Shaping a nanobody against a putative anti-sigma-factor antagonist

The target is a putative anti-sigma-factor antagonist from Megalodesulfovibrio gigas, possibly just one domain of it.

Target sequence: MVTHRLVMTENIVAATVSALRQAAEQAMDSGATRLQLDLARVQDLDSVGLSVLIGISMSLQRAGGALELYNVRDEVFDIIHSMRLDKHFQVHRFPTERDATSS

Starting nanobody: QVQLQESGGGLVQPGGSLRLSCAASGLISSVNVMSWYRQAPGKERELVATTYSVFPETQYADSVKGRFTISRDNAKNTVSLQMNSLKPEDTAVYYCNLVQLSGRRLYDYWGQGTQVTVSS

Folding the sequences together gives this model.
Amino acid sequence: MVTHRLVMTENIVAATVSALRQAAEQAMDSGATRLQLDLARVQDLDSVGLSVLIGISMSLQRAGGALELYNVRDEVFDIIHSMRLDKHFQVHRFPTERDATSS
Amino acid sequence: QVQLQESGGGLVQPGGSLRLSCAASGLISSVNVMSWYRQAPGKERELVATTYSVFPETQYADSVKGRFTISRDNAKNTVSLQMNSLKPEDTAVYYCNLVQLSGRRLYDYWGQGTQVTVSS
Repeated sequence: MVTHRLVMTENIVAATVSALRQAAEQAMDSGATRLQLDLARVQDLDSVGLSVLIGISMSLQRAGGALELYNVRDEVFDIIHSMRLDKHFQVHRFPTERDATSS
Repeated sequence: QVQLQESGGGLVQPGGSLRLSCAASGLISSVNVMSWYRQAPGKERELVATTYSVFPETQYADSVKGRFTISRDNAKNTVSLQMNSLKPEDTAVYYCNLVQLSGRRLYDYWGQGTQVTVSS
């Protein structure tokens, strides 16, 4: 099981998603079966970006691995959750003050 | 721009079966999720079953596992719910739901619902 981690510096939208596609392909070509994406700086997701994430996830699942999303902000999580994709992606939400300090 | 039409509801005795159908028309994205929900009087609407356009897996509420089967006909944009071994607690209005992302906008469509009554 080979894990590769990527820190996203751009939103996951049509205009910017090609860099993610290329980086994911390079990681899988190098033997990665698990890909961890840090989405702390990602505030936007469109239909093209979502299709790329789905394609990456399916490729990793065929290799016996998974796509994992970390620090997923509310705006992006709402889309993933409404599309019921949070079961298919391993999704870890961005911590908030409410989540961290609720007692 | 998407319309959902449910059919197949009715009155059935406990232990009986019904097949619900939902026909989707309009601009339907190749990436979408379709679900059945139900709402009994005085209760919140609850998820029953989910199918995806791009994944083969289906999901069910625990209360219906083994009794209900969701299936999808991509050629007709139709989703069906086969309901077997029906119980009085399955009595509810059943709603078809379609969620899709178009550009940056999330669209959430609902049918008008079909009544299922399980009574002796």

The site combines the target's helical residues S47, L50, S51, I54, M58, D78, I79, S82 and M83 with loop residues V13, D44, L45, D46, R84, L85 and H88. Numbering runs sequentially along each chain, without an antibody scheme. Nothing here is measured in a laboratory: every structure and outcome comes from computer prediction. Each round is compared with the baseline, the best design so far.

1. What does V54→N/T58→K do in the binder's CDR2? Predicted affinity stays about level, and the starting design remains the baseline. N54 rests against the target's I54 as valine does, while binder position 58 makes no lasting contact either way. The binder's V31 picks up the target's L50, with no evident benefit.

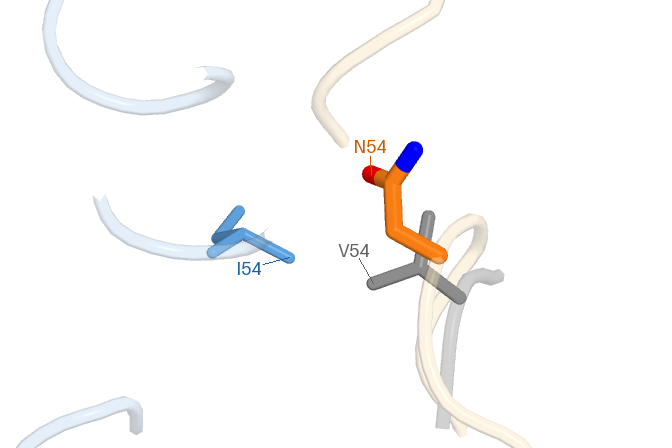
V54→N beside the target's I54, with the old side chain gray, the new one orange and target residues blue, as in every close-up. In every panel, a dashed line is a polar contact in that particular model; a bond that most other predictions lack is treated as absent in the text.

2. How does the design fare with V31→N/L101→S? Predicted affinity falls sharply, and the variant cannot be placed reliably on the target. In the baseline, V31 in CDR1 meets the target's I54, and L101 in CDR3 lies across its D46, S47, L50 and I79. Polar side chains probably cover this largely greasy surface poorly, though the two replacements cannot be judged separately.

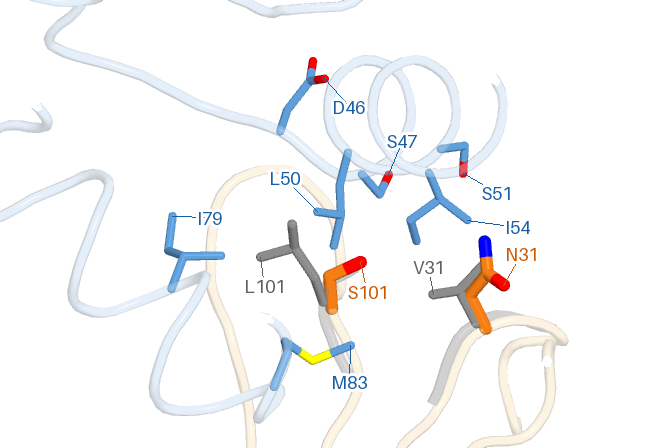
V31→N/L101→S overlaid on the baseline's pose, near target residues including S47, L50, I54 and I79.

3. What comes of E57→S in CDR2 with G103→N in CDR3? The pair scores below the baseline. Binder position 57 trades packing against the target's H88 for a hydrogen bond to it, and R104 reaches the target's V13. However, glycine's backbone makes two hydrogen bonds with the target's S47, and asparagine keeps only the backbone-to-backbone one, a possible source of the decline.

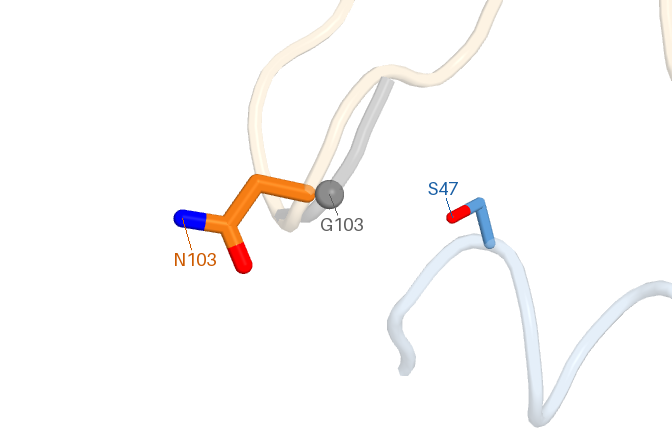
G103→N next to the target's S47.

4. And G103→L by itself? Predicted affinity is lower. The same hydrogen bond to the target's S47 disappears, and leucine finds no new packing. This single replacement suggests that glycine's small size or backbone freedom lets CDR3 settle closely against S47.

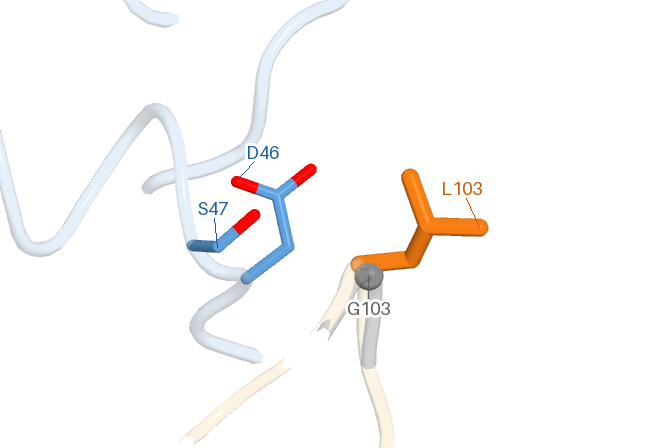
G103→L with the target's D46 and S47.

5. What follows from Y52→V in CDR2 and L106→I in CDR3? Predicted affinity hardly moves, so the baseline stays. Tyrosine hydrogen-bonds to the backbone of the target's R84 and leans on R84 and H88, whereas valine only grazes M83, R84 and L85. I106 still covers the target's S82 and M83, and the binder's V33 gains contact with R84, perhaps offsetting the missing ring.

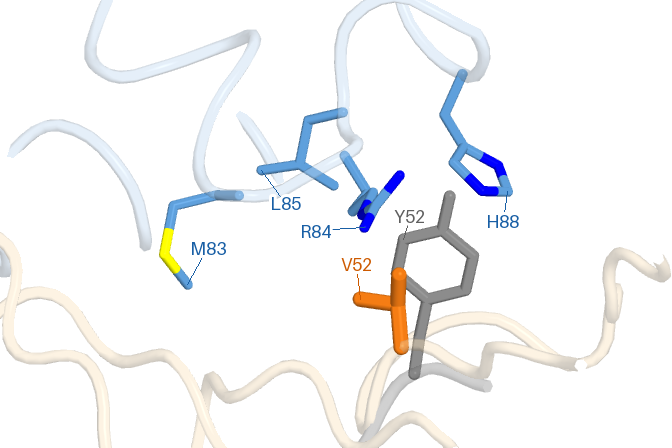
Y52→V among the target's M83, R84, L85 and H88.

6. Where does N97→G/G103→E, both in CDR3, leave the design? It scores below the baseline. Position 97 has no persistent target contact before or after, and the binder's Q59 slips off the target's K87. Glutamate at 103 loses the same bond to S47 as asparagine and leucine, which points to the loss of glycine more than to any one side chain's chemistry.

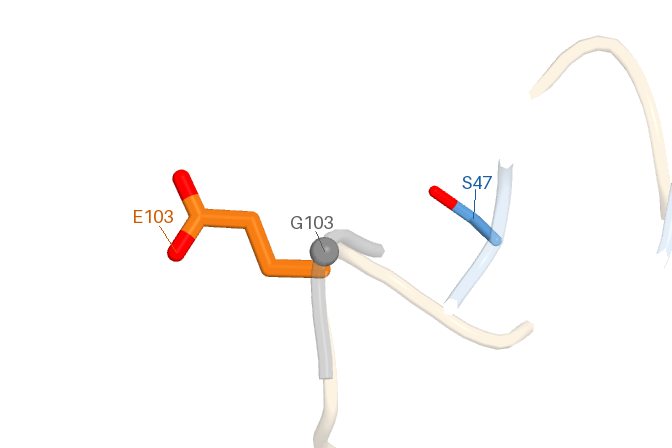
G103→E beside the target's S47.

7. What is the effect of F55→I in CDR2 with Q100→M in CDR3? Predicted affinity rises, and both replacements enter the baseline. Phenylalanine touches the target's I54, M58, L85 and H88, while isoleucine reaches only I54 and H88. Position 100 just brushes the target's M83 in either form. The contacts do not explain the gain, and neither replacement can claim it alone.

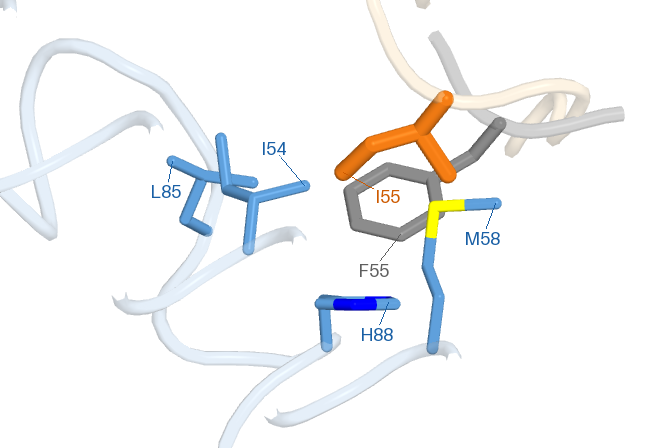
F55→I facing the target's I54, M58, L85 and H88.

8. How does V54→N/I55→L in CDR2 compare? It scores above the baseline and takes its place. N54 keeps contact with the target's I54, leucine adds M58 to I54 and H88, and the binder's V31 now lies against the target's S47 and L50. Since N54 comes with no gain in round 1, leucine's longer reach is a plausible explanation, though it is not tested alone.

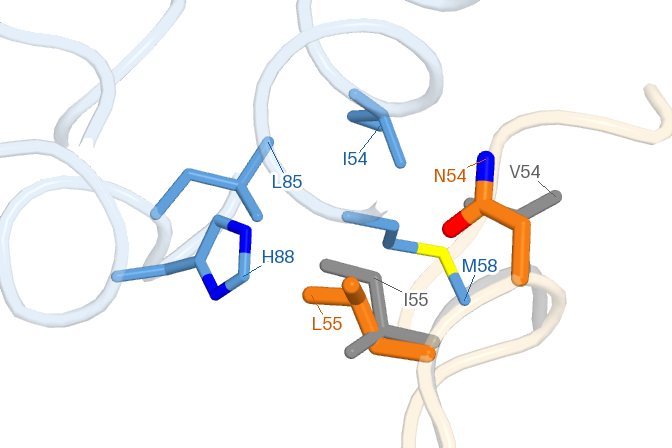
V54→N/I55→L with the target's I54, M58, L85 and H88.

9. What happens with Y52→S/N54→D, again in CDR2? Predicted affinity is much lower, and no dependable binding position emerges. The baseline's Y52 bonds to the backbone of the target's R84 and covers R84 and L85, while N54 adjoins the target's I54. Valine at 52 is tolerated in round 5, so losing the ring may not be enough to explain this. Serine may be too small and polar, aspartate may put a charge against a hydrophobic surface, or both.

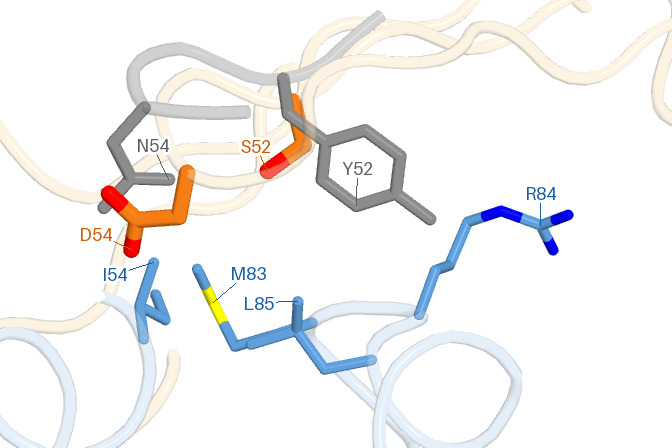
Y52→S/N54→D superimposed on the baseline's pose, with the target's I54, M83, R84 and L85.

10. What about L55→R in CDR2 and R104→S in CDR3? Predicted affinity falls. R55 retains leucine's partners and hydrogen-bonds to the target's Q61 and H88, and the binder's Y52 and Q59 also bond to H88. S104 swaps a salt bridge with the target's D44 for hydrogen bonds to D44 and the L45 backbone. Meanwhile, the binder's V31 leaves the target's L50, E57 loses its bond to H88, and G103 loses one to S47. The new bonds apparently cannot cover these losses.

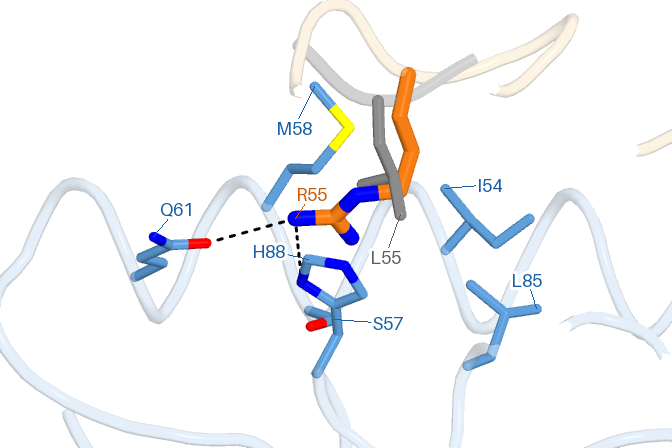
L55→R near target residues including I54, M58, Q61 and H88.

11. How does CDR3 respond to L101→Q/G103→P? The variant scores far below the baseline and has no trustworthy modelled position. Glutamine puts a polar group where leucine covers the target's L50 and I79. Proline restricts the backbone and lacks an amide hydrogen, just where glycine bonds to the target's S47. Either could be disruptive.

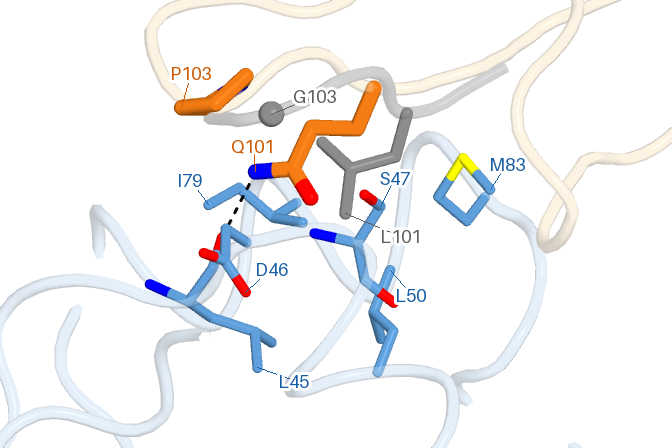
L101→Q/G103→P laid onto the baseline's pose, with target residues including D46, S47, L50 and I79.

12. What does V31→G in CDR1 with L55→V in CDR2 bring? Predicted affinity falls steeply. Position 31 gives up the target's S47 and L50 and merely skims M83, while valine at 55 scarcely reaches the target's I54, M58 and H88. Shortening both side chains probably leaves too little hydrophobic surface in contact.

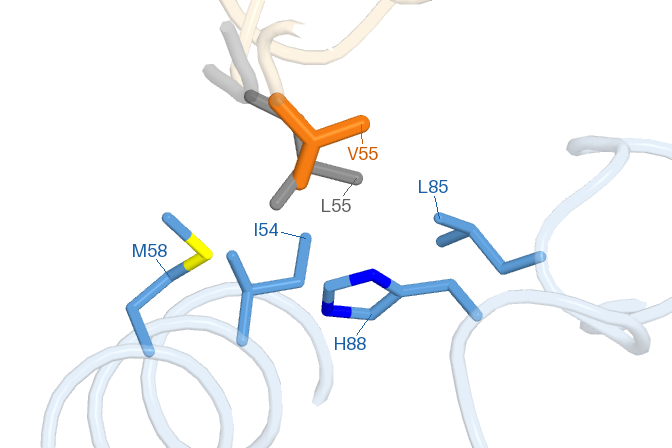
L55→V opposite the target's I54, M58, L85 and H88.

13. What does N54→L do alone in CDR2? Predicted affinity is higher, and this becomes the baseline. Leucine keeps the contact with the target's I54 and extends to S51 on the same helix. A nonpolar side chain longer than valine seems to suit this surface better than asparagine's amide.

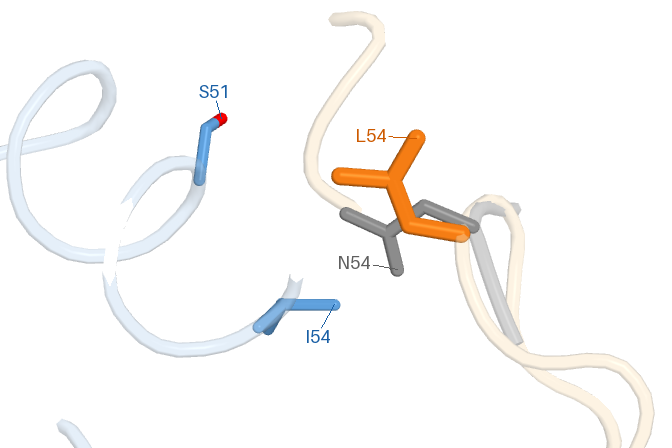
N54→L alongside the target's S51 and I54.

14. How does V99→Y in CDR3 turn out? It scores far below the baseline. Valine sits against the target's S82 and M83, but tyrosine keeps only S82. The space probably fits a compact side chain, and a large ring may disturb the packing around M83.

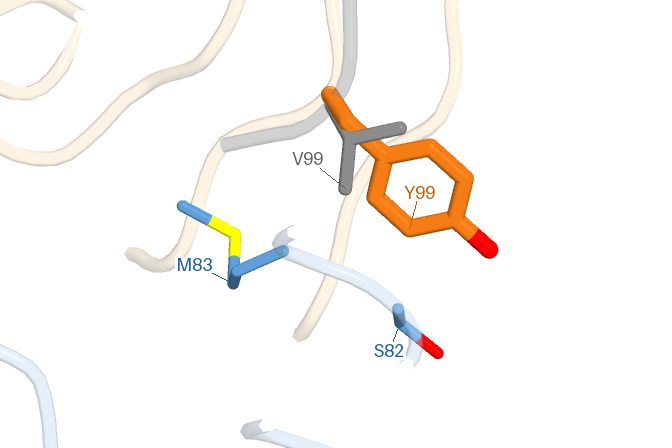
V99→Y by the target's S82 and M83.

15. What results from L55→F/E57→Y in CDR2? Predicted affinity is lower. F55 adds the target's L85 to leucine's contacts. Y57 exchanges a hydrogen bond to the target's H88 for one to Q61 and rests on both, while the binder's Y52 also meets H88. These extra contacts do not account for the decline, although crowding of rings around H88 is one possibility.

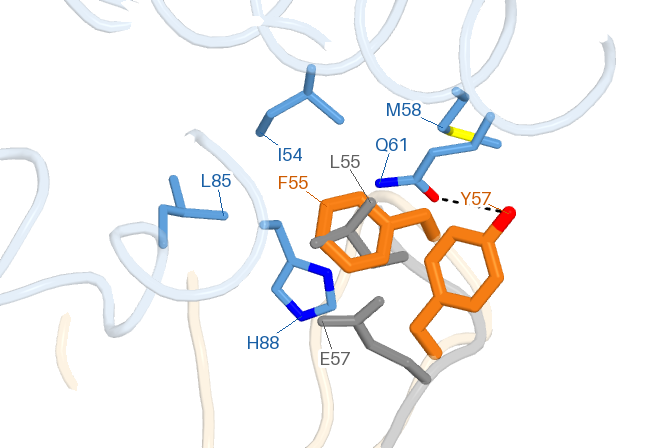
L55→F/E57→Y with the target's I54, M58, Q61, L85 and H88.

16. What difference does T50→L make in CDR2? It scores about the same as the baseline and is not kept. Threonine only grazes the target's R84, whereas leucine presses against it, as does the binder's V33. The binder's V99 loses the target's S82, so the changes may cancel.

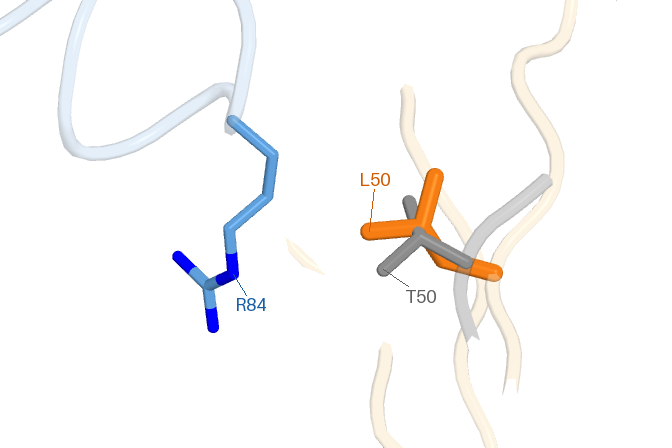
T50→L next to the target's R84.

The best design is the one from round 13, carrying V54→L/F55→L/Q100→M relative to the start. Its predicted affinity is far higher than the starting nanobody's, and its interface is modelled with confidence.

Final sequence: QVQLQESGGGLVQPGGSLRLSCAASGLISSVNVMSWYRQAPGKERELVATTYSLLPETQYADSVKGRFTISRDNAKNTVSLQMNSLKPEDTAVYYCNLVMLSGRRLYDYWGQGTQVTVSS

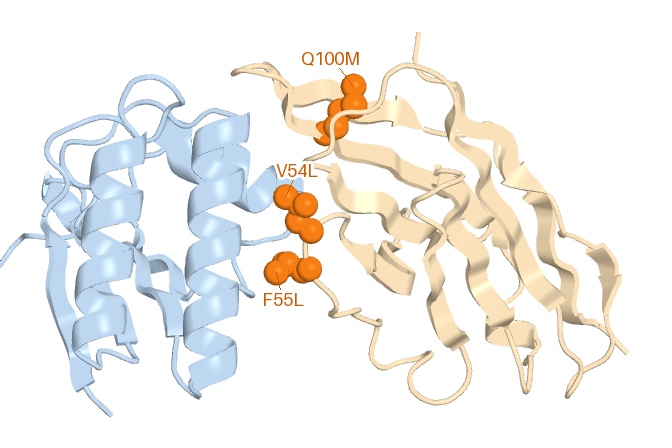
The whole final complex, with the target pale blue, the binder pale orange and the side chains that differ from the start as orange spheres.

For this target, the predictions favor medium-sized aliphatic side chains across the helices. The binder's L54 covers the target's S51 and I54, and L55 covers I54, M58 and H88. Binder V31 and L101 share the target's L50, while V33, V99 and L106 gather around its M83. The clearest evidence, from single replacements, supports leucine at 54, compact valine at 99 and glycine at 103, whose backbone makes two hydrogen bonds with the target's S47.

Polar contacts complete the modelled interface: binder R104 pairs with the target's D44, E57 with H88, and Y52 with the R84 backbone. Position 52 also tolerates valine alongside L106→I, and position 50 accepts leucine. The contribution of M100 is unresolved.

The predictions argue against replacing G103 or putting a bulky ring at 99. Less certainly, because the replacements come in pairs, they disfavor smaller or polar residues at 31 and 101, valine or arginine at 55, serine at 52 with aspartate at 54, and rings at both 55 and 57. Extra contacts alone do not reliably raise predicted affinity, and side chains that fit the available space appear to matter more.